The starting design was a 71-residue minibinder that lay with its second and third helices against a mostly helical patch of the target, a DUF3168 domain-containing protein from the FCB group.

Target sequence: MTALEKFQAERSRISEALNLAGVAETLYNKDNIPKNLPCAILILDSETGKHGTSRQYVDTDIAWTVFLIVNAHNVTDPDSELYTLKEKFRSYYQKLMNRDLPSIEFYTSRVDGTRLVRIAKIDLLKSGTGAGS

Starting binder sequence: SPSRRELAERTRRALGEARRLGGEDAETIAEMFEAWLKRLASNPGVDLDALWNLFRPARDQLREEIRAAQQ

Folding the sequences together gives this model.
């Protein structure tokens, strides 16, 4: 499997876990304005080479960042919605990637300067246990 | 890569296995298989290679769980 094929397969699996969890759309650029909520933004964060691997077959660990975004305007309990979405994502992500979610930050923000949202920022780091497939 | 018919058949078989195994983890896997079967049935333009690359790791996970249950 080439490095490009690995990138494409991982992004596809993470995007599928997001789709199964119930996001209305997945964006791949932070500057894109979501049309529908809940949504996700999936960003390539970093890549780390493995020590002693063959140069012919690149064996790397790719780190991704996911932002889960739910509407918070005129919503009674946006944190409950966000946590439910995160738990669904975690469940499908674990089955497709054989990894757990290592750390999550929650915060409030605005989309397009107007729509109040709650966000989960998830760093999908390759931990010492991230030896999926 | 398998054809649409082959992928659907493999996914249906795996769904049956997941339902027979039971438990929370197998049910999560079954939900994924059900979603992919619906997508295969309803979307003639589905990217079969992409779906195959999603199915394989889920099927491998299920096989490990079946193996563990059998000792």
């Amino acid at each position: 499997m080439t490095a490009l094929e690995k990138f494409q397969a991982e992004r596809s699996r993470i995007s599928e876990a997001l789709n199964l969890a119930g996001v209305a759309e997945t964006l791949y650029n932070k500057d894109n304005i979501p049309k529908n909520l809940p949504c996700a933004i999936l960003i390539l964060d970093s890549e780390t080479g493995k020590h002693g691997t063959s140069r012919q077959y690149v064996d790397t660990d790719i780190a991704w960042t996911v932002f889960l975004i739910v509407n918070a305007h005129n919503v009674t309990d946006p944190d409950s919605e966000l946590y439910t979405l995160k738990e669904k994502f975690r469940s499908y992500y674990q089955k497709l990637m054989n990894r757990d979610l290592p750390s999550i930050e929650f915060y409030t923000s605005r989309v397009d300067g107007t729509r109040l949202v709650r966000i989960a920022k998830i760093d999908l780091l390759k931990s010492g246990t991230g030896a999926g497939s | 890569s398998p054809s649409r018919r082959e992928l659907a058949e493999r996914t249906r078989r795996a769904l049956g296995e997941a339902r027979r195994l039971g438990g929370e983890d197998a049910e999560t896997i079954a939900e994924m298989f059900e979603a992919w079967l619906k997508r295969l049935a309803s979307n003639p333009g589905v990217d079969l290679d992409a779906l195959w690359n999603l199915f394989r790791p889920a099927r491998d996970q299920l096989r490990e769980e079946i193996r563990a249950a059998q000792q």

On binder helix 2, M32 packed against the target's L20, Y92, K95 and L96, with T28, I29 and E31 making further contacts around Y92 and K95. Binder W36 and R39 both engaged target E16. From helix 3, L54 and P57 rested on target R13, while D25 and E65, one from each helix, formed salt bridges with target K95. All structures and binding outcomes here came from computational prediction, not from measurement.

## Trial 1: L54H

L54H sent predicted binding sharply downward from the starting design, which was the current lead. Leucine had packed against target R13 and E16, whereas the histidine variant could not be placed with confidence. A polar ring probably made a poor cover for the aliphatic stems of those charged residues.

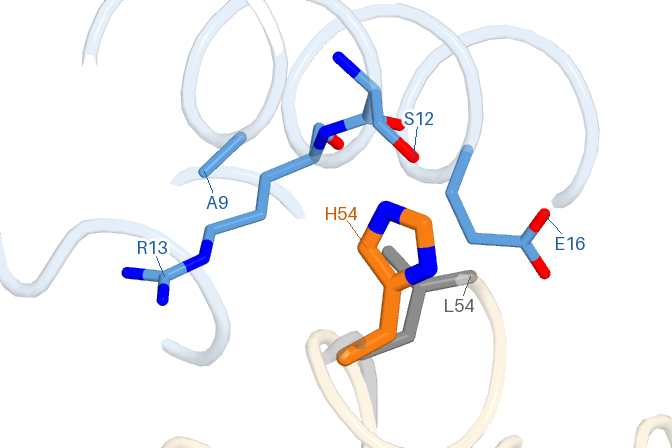
L54H overlaid on the earlier pose near target S12, R13 and E16, with the old side chain in gray, the new one in orange and target residues in blue. The close-ups each come from a single predicted structure, whose polar contacts are dashed; a bond that most other predictions lack is treated as absent in the text.

## Trial 2: L54Q

With L54Q, predicted binding suffered badly. No reliable pose emerged. Glutamine is close to leucine in size, which suggested that nonpolar character mattered against target R13 and E16.

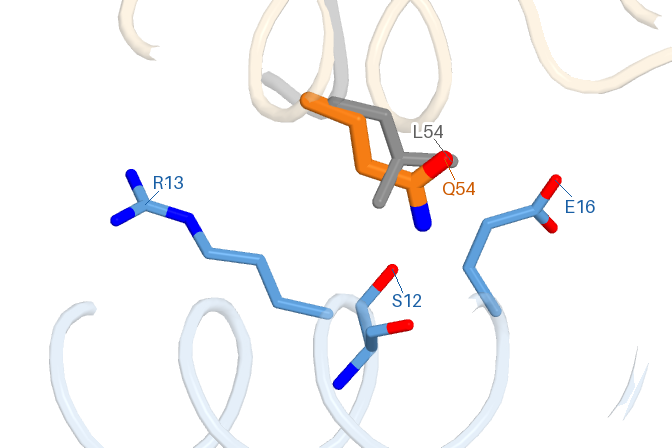
L54Q superposed on the earlier pose, beside target S12, R13 and E16.

## Trial 3: D25K

Modeled engagement of the target by the D25K variant waned steeply. The new lysine on helix 2 still packed against target K95, but aspartate's salt bridge was gone. An attraction had presumably given way to repulsion between positive charges.

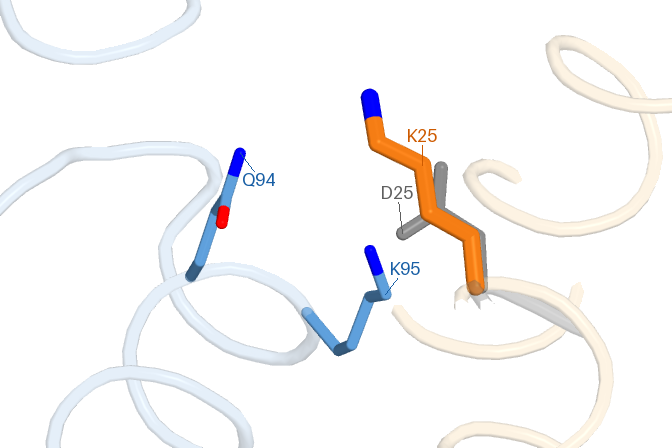
D25K with target Q94 and K95.

## Trial 4: L54E

When L54E was modeled, it appeared to impair binding severely. Glutamate might in principle have paired with target R13, but the complex had no dependable arrangement. The edit removed leucine's nonpolar packing and likely put a negative charge close to target E16.

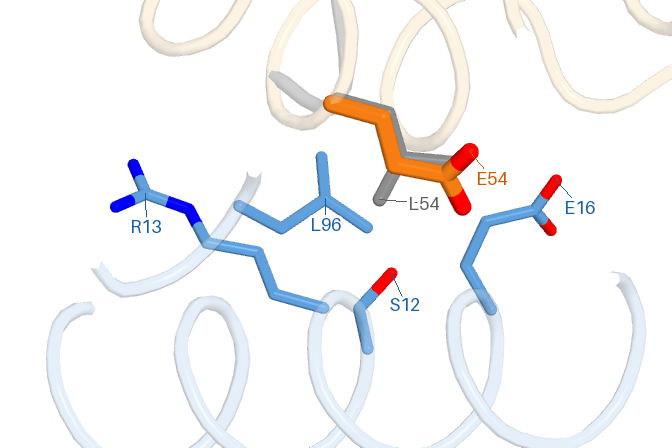
L54E laid over the earlier pose, among target S12, R13, E16 and L96.

## Trial 5: R39Q

R39Q fell far short of the current lead in predicted binding. Arginine on helix 2 had formed a salt bridge with target E16, and with glutamine the binder's placement became uncertain. A shorter, neutral amide apparently could not stand in for the charge pair.

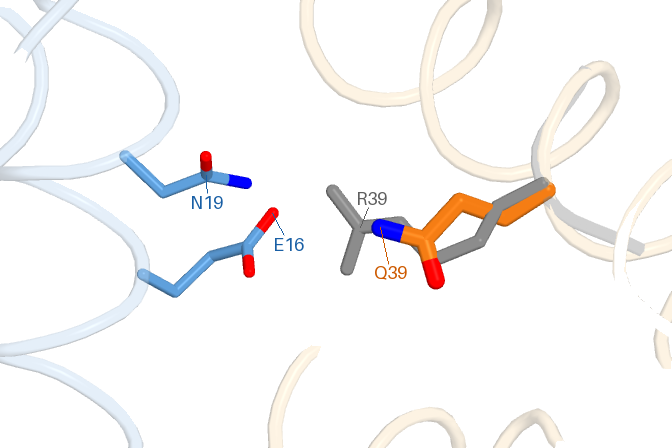
R39Q overlaid on the earlier pose, near target E16 and N19.

## Trial 6: R39I

Introduced into the current lead, R39I produced a large loss in predicted binding. Again there was no trustworthy pose. Isoleucine has neither charge nor a side-chain hydrogen-bond donor to offer target E16, a plausible reason for the loss.

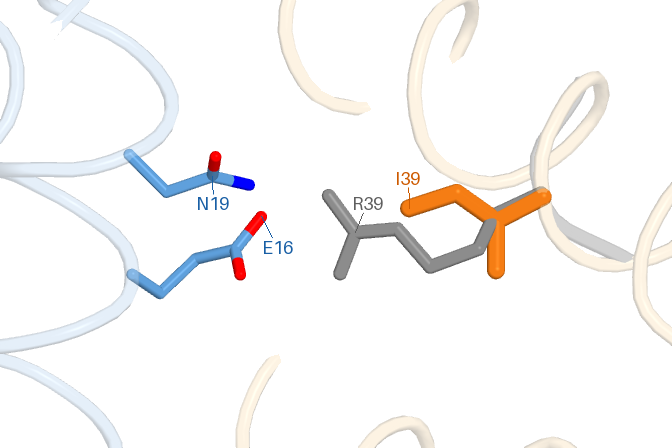
R39I superposed on the earlier pose, beside target E16 and N19.

## Trial 7: D25A

D25A moved predicted binding far downward. Alanine could not form the salt bridge with target K95, and the binder found no convincing position. Since this edit added no positive charge, losing the aspartate seemed costly even without repulsion.

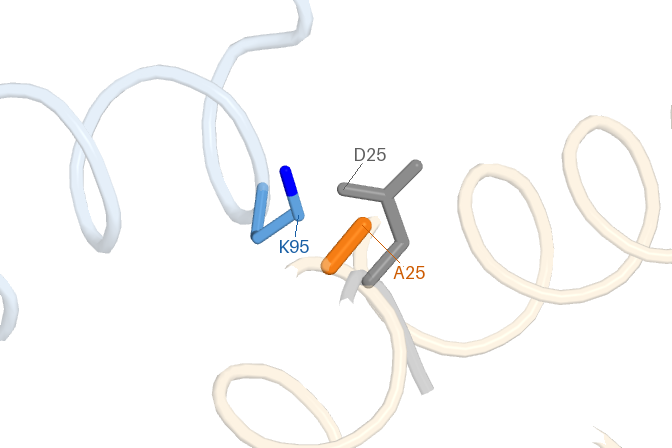
D25A with target K95.

## Trial 8: Q61H

Under Q61H, computed binding suffered heavily. The helix 3 glutamine had only grazed target K95 and N98, yet the histidine variant yielded no reliable complex. Such light contacts did not explain so large a drop.

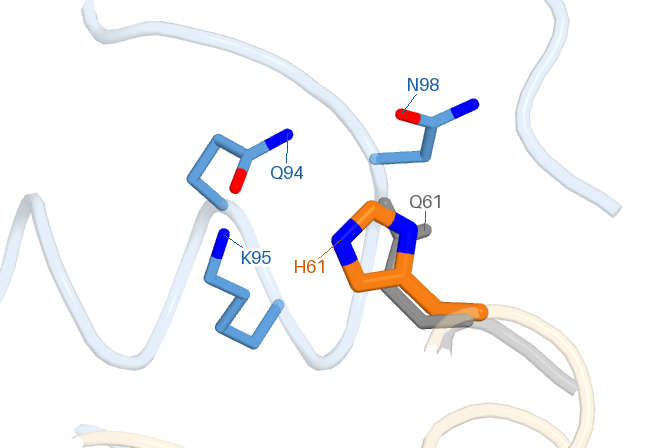
Q61H laid over the earlier pose, near target Q94, K95 and N98.

## Trial 9: N53W

Predicted engagement by the N53W variant persisted about unchanged. Asparagine on helix 3 had just brushed target R13. Tryptophan reached target M1 and had a backbone hydrogen bond with R13, but these extra contacts brought no evident benefit, and the edit was not kept.

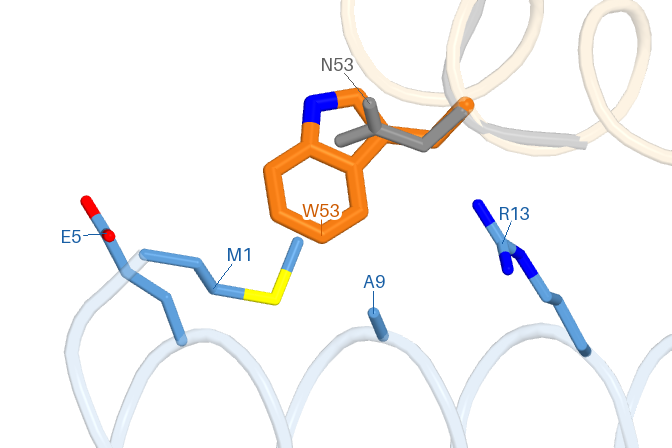
N53W with target M1, E5, A9 and R13.

## Trial 10: P57A

In the model, P57A appeared to enhance binding, and the variant became the current lead. Proline had packed on target R13; alanine did so too and also touched target L96. Nearby, binder N53 gained packing on target A9 and a hydrogen bond to R13. Proline lacks the backbone NH that a helix relies on, so replacing it may have let helix 3 settle more closely.

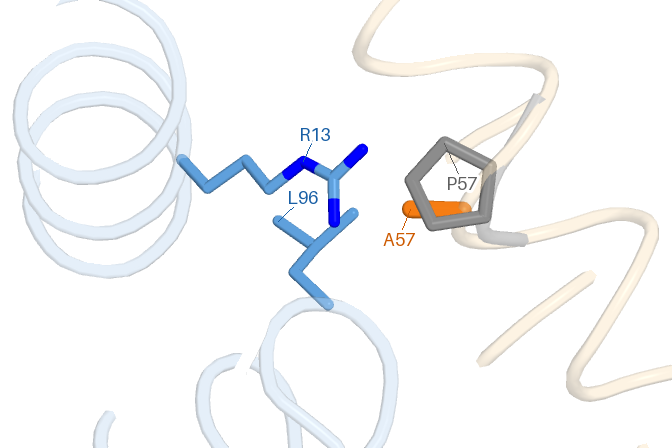
P57A with target R13 and L96.

## Trial 11: A58K

A58K greatly underperformed the current lead, now carrying P57A, in predicted binding. Alanine had sat in faint contact with target K95 and L96, and the lysine variant had no credible pose. A long, positive side chain may have crowded this spot and repelled K95.

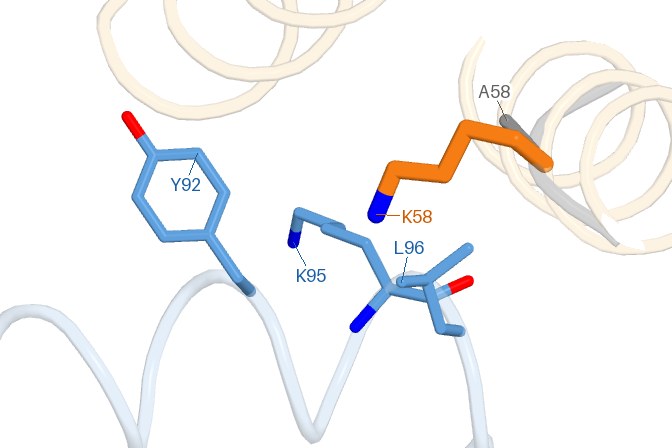
A58K overlaid on the earlier pose, near target Y92, K95 and L96.

## Trial 12: A57Y

Added to the current lead, A57Y produced a loss in predicted binding. Tyrosine kept alanine's contacts with target R13 and L96, packed on K95 and M97 as well, and hydrogen-bonded to the M97 backbone. However, binder N53 lost its packing on target A9 and its hydrogen bond to R13, and binder Q61 came off target K95. The ring seemed to make its own contacts at its neighbors' expense.

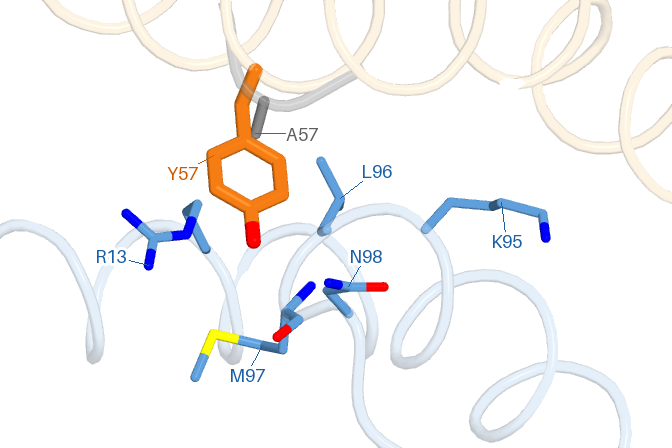
A57Y with target R13, K95, L96, M97 and N98.

## Trial 13: L54F

L54F shifted predicted binding upward and joined P57A in the current lead. Where leucine had covered target R13 and E16, phenylalanine also reached S12 and L96, and binder Q61 gained a hydrogen bond to target N98. The broad nonpolar ring probably filled the site better. The gain came despite lost packing of binder W36 on target E16 and binder N53 on target A9, and the loss of the salt bridge from binder E65 to target K95.

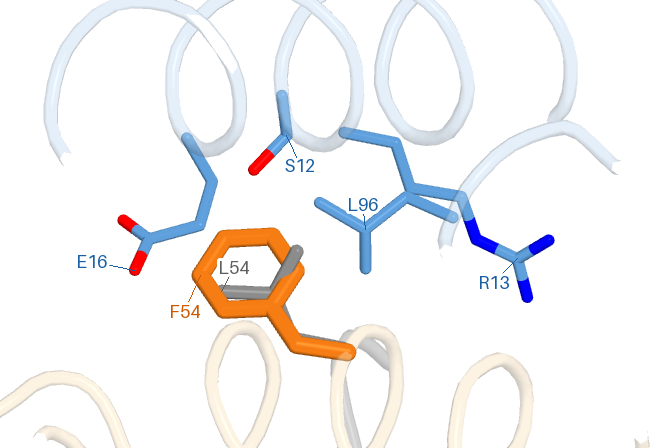
L54F with target S12, R13, E16 and L96.

## Trial 14: A57G

With A57G, predicted binding was essentially unaffected. Alanine's packing on target L96 dwindled to glancing contacts with R13, K95 and L96. Binder F54 also left L96, and binder Q61 lost its hydrogen bond to target N98. Those contacts were apparently dispensable here, and staying small may have mattered more at position 57. Alanine was retained.

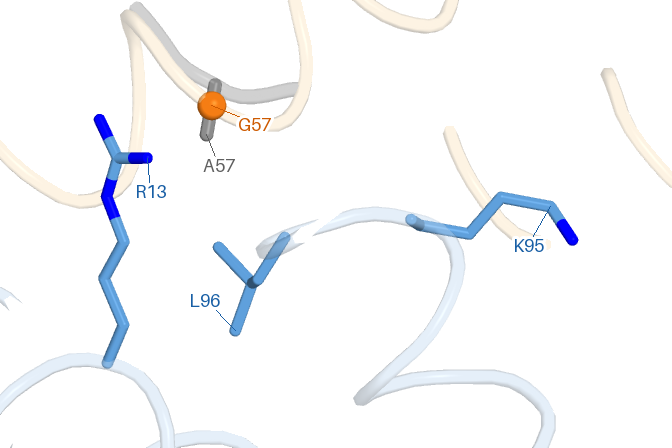
A57G with target R13, K95 and L96.

## Trial 15: R39Y

Computed engagement by the R39Y variant waned drastically. The salt bridge to target E16 was removed, and no dependable pose remained. With amide, aliphatic and aromatic replacements all faring poorly, arginine's charge and reach looked like the important features.

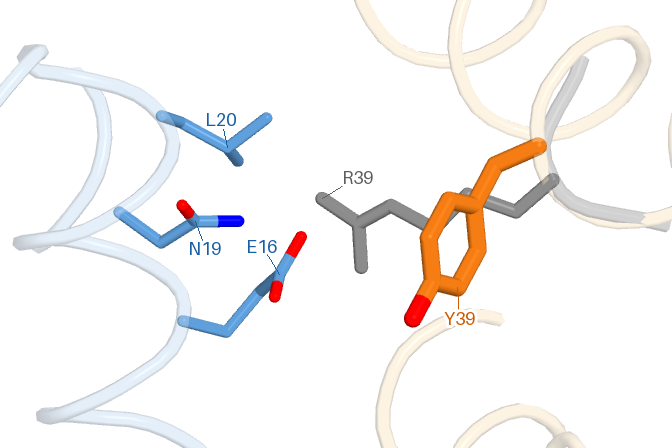
R39Y superposed on the earlier pose, near target E16, N19 and L20.

## Trial 16: F54I

F54I, as modeled, appeared to impair binding greatly. Isoleucine touched the same target residues as phenylalanine (S12, R13, E16 and L96), and binder W36 regained its packing on E16. Binder N53 lost its backbone hydrogen bond with target R13, Q61 lost its bond to target N98, and R56 no longer sat near the like-charged R13. Nonpolar character alone was evidently insufficient: the β-branched side chain may have suited the helix and the surface less well.

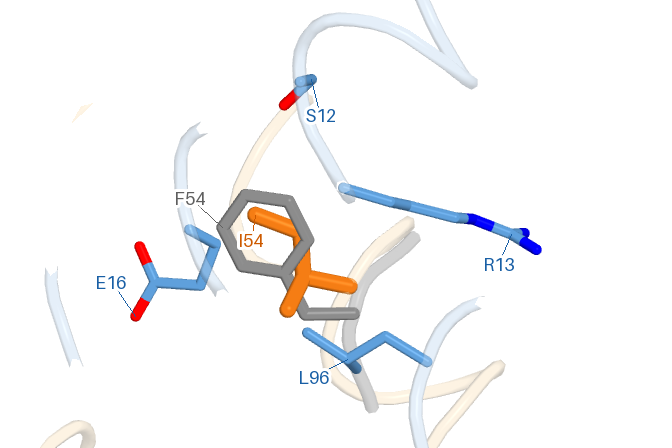
F54I with target S12, R13, E16 and L96.

## Trial 17: A58Q

A58Q underperformed the current lead in predicted binding. Alanine had scarcely met target K95, whereas glutamine packed on it and hydrogen-bonded to its backbone. Meanwhile, binder W36 lost contact with target L96, and binder N53 lost hydrogen bonds involving target A9 and R13. As with lysine, a longer side chain here may have disturbed the binder's seating.

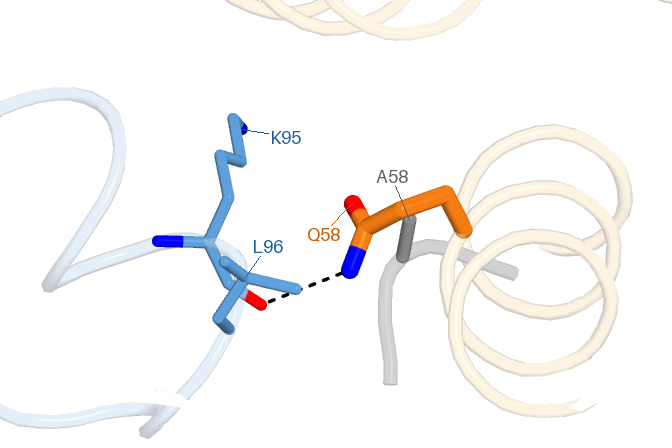
A58Q with target K95 and L96.

## Trial 18: W36Y

Placed in the current lead, W36Y produced a large loss in predicted binding. Tryptophan on helix 2 had hydrogen-bonded to target E16 and packed on L96. Tyrosine held no consistent contact with the target, and binder N53 lost its bond to the backbone of target A9. The indole's size and NH placement probably allowed it to span polar and nonpolar partners as tyrosine could not.

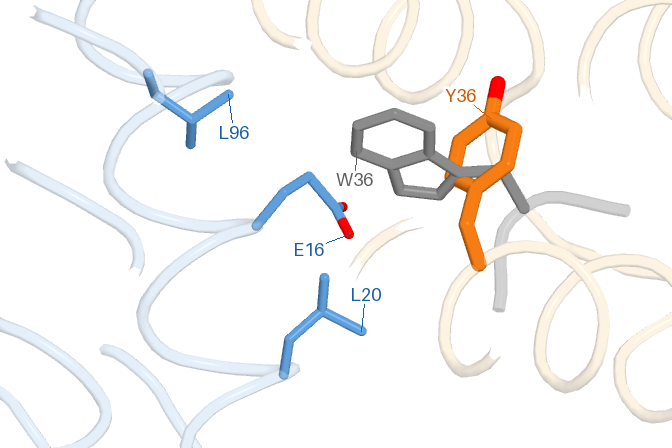
W36Y with target E16, L20 and L96.

## The final design and what the target wants

The best design overall was L54F+P57A, with a confidently modeled interface and predicted binding far better than at the start.

Final binder sequence: SPSRRELAERTRRALGEARRLGGEDAETIAEMFEAWLKRLASNPGVDLDALWNFFRAARDQLREEIRAAQQ

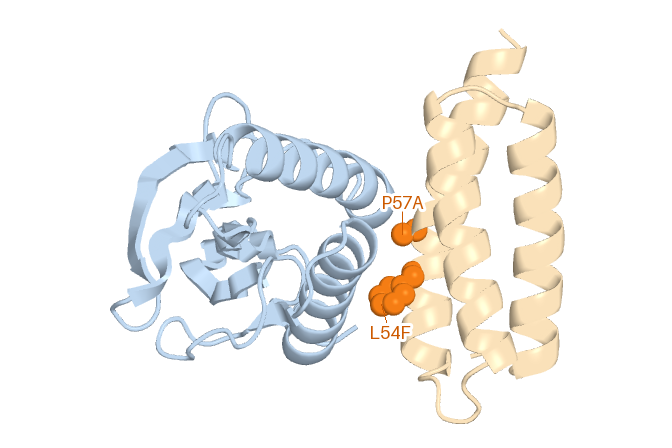
The whole final complex, with the target in pale blue, the binder in pale orange and the side chains changed by L54F+P57A as orange spheres.

The predictions favored a binder that paired with the target's charges and covered the nonpolar surface between them. On helix 2, that meant acidic D25 against target K95, basic R39 against target E16, and W36 linking E16 to L96. Binder T28, I29, E31 and M32 held the patch formed by target L20, Y92, K95 and L96, but were never varied.

On helix 3, the predictions favored phenylalanine at 54, spread across target S12, R13, E16 and L96, with alanine or glycine at 57 and alanine at 58. Glutamine at 61 hydrogen-bonded to target Q94 and N98 and was preferred to histidine, while position 53 tolerated tryptophan without gain.

The models argued against removing the charge at 25 or 39, tyrosine at 36, polar or β-branched residues at 54, proline at 57, and large side chains at 57 or 58. Extra contacts from a bigger residue were a poor guide to predicted binding when they came at the cost of its neighbors' hold on the target.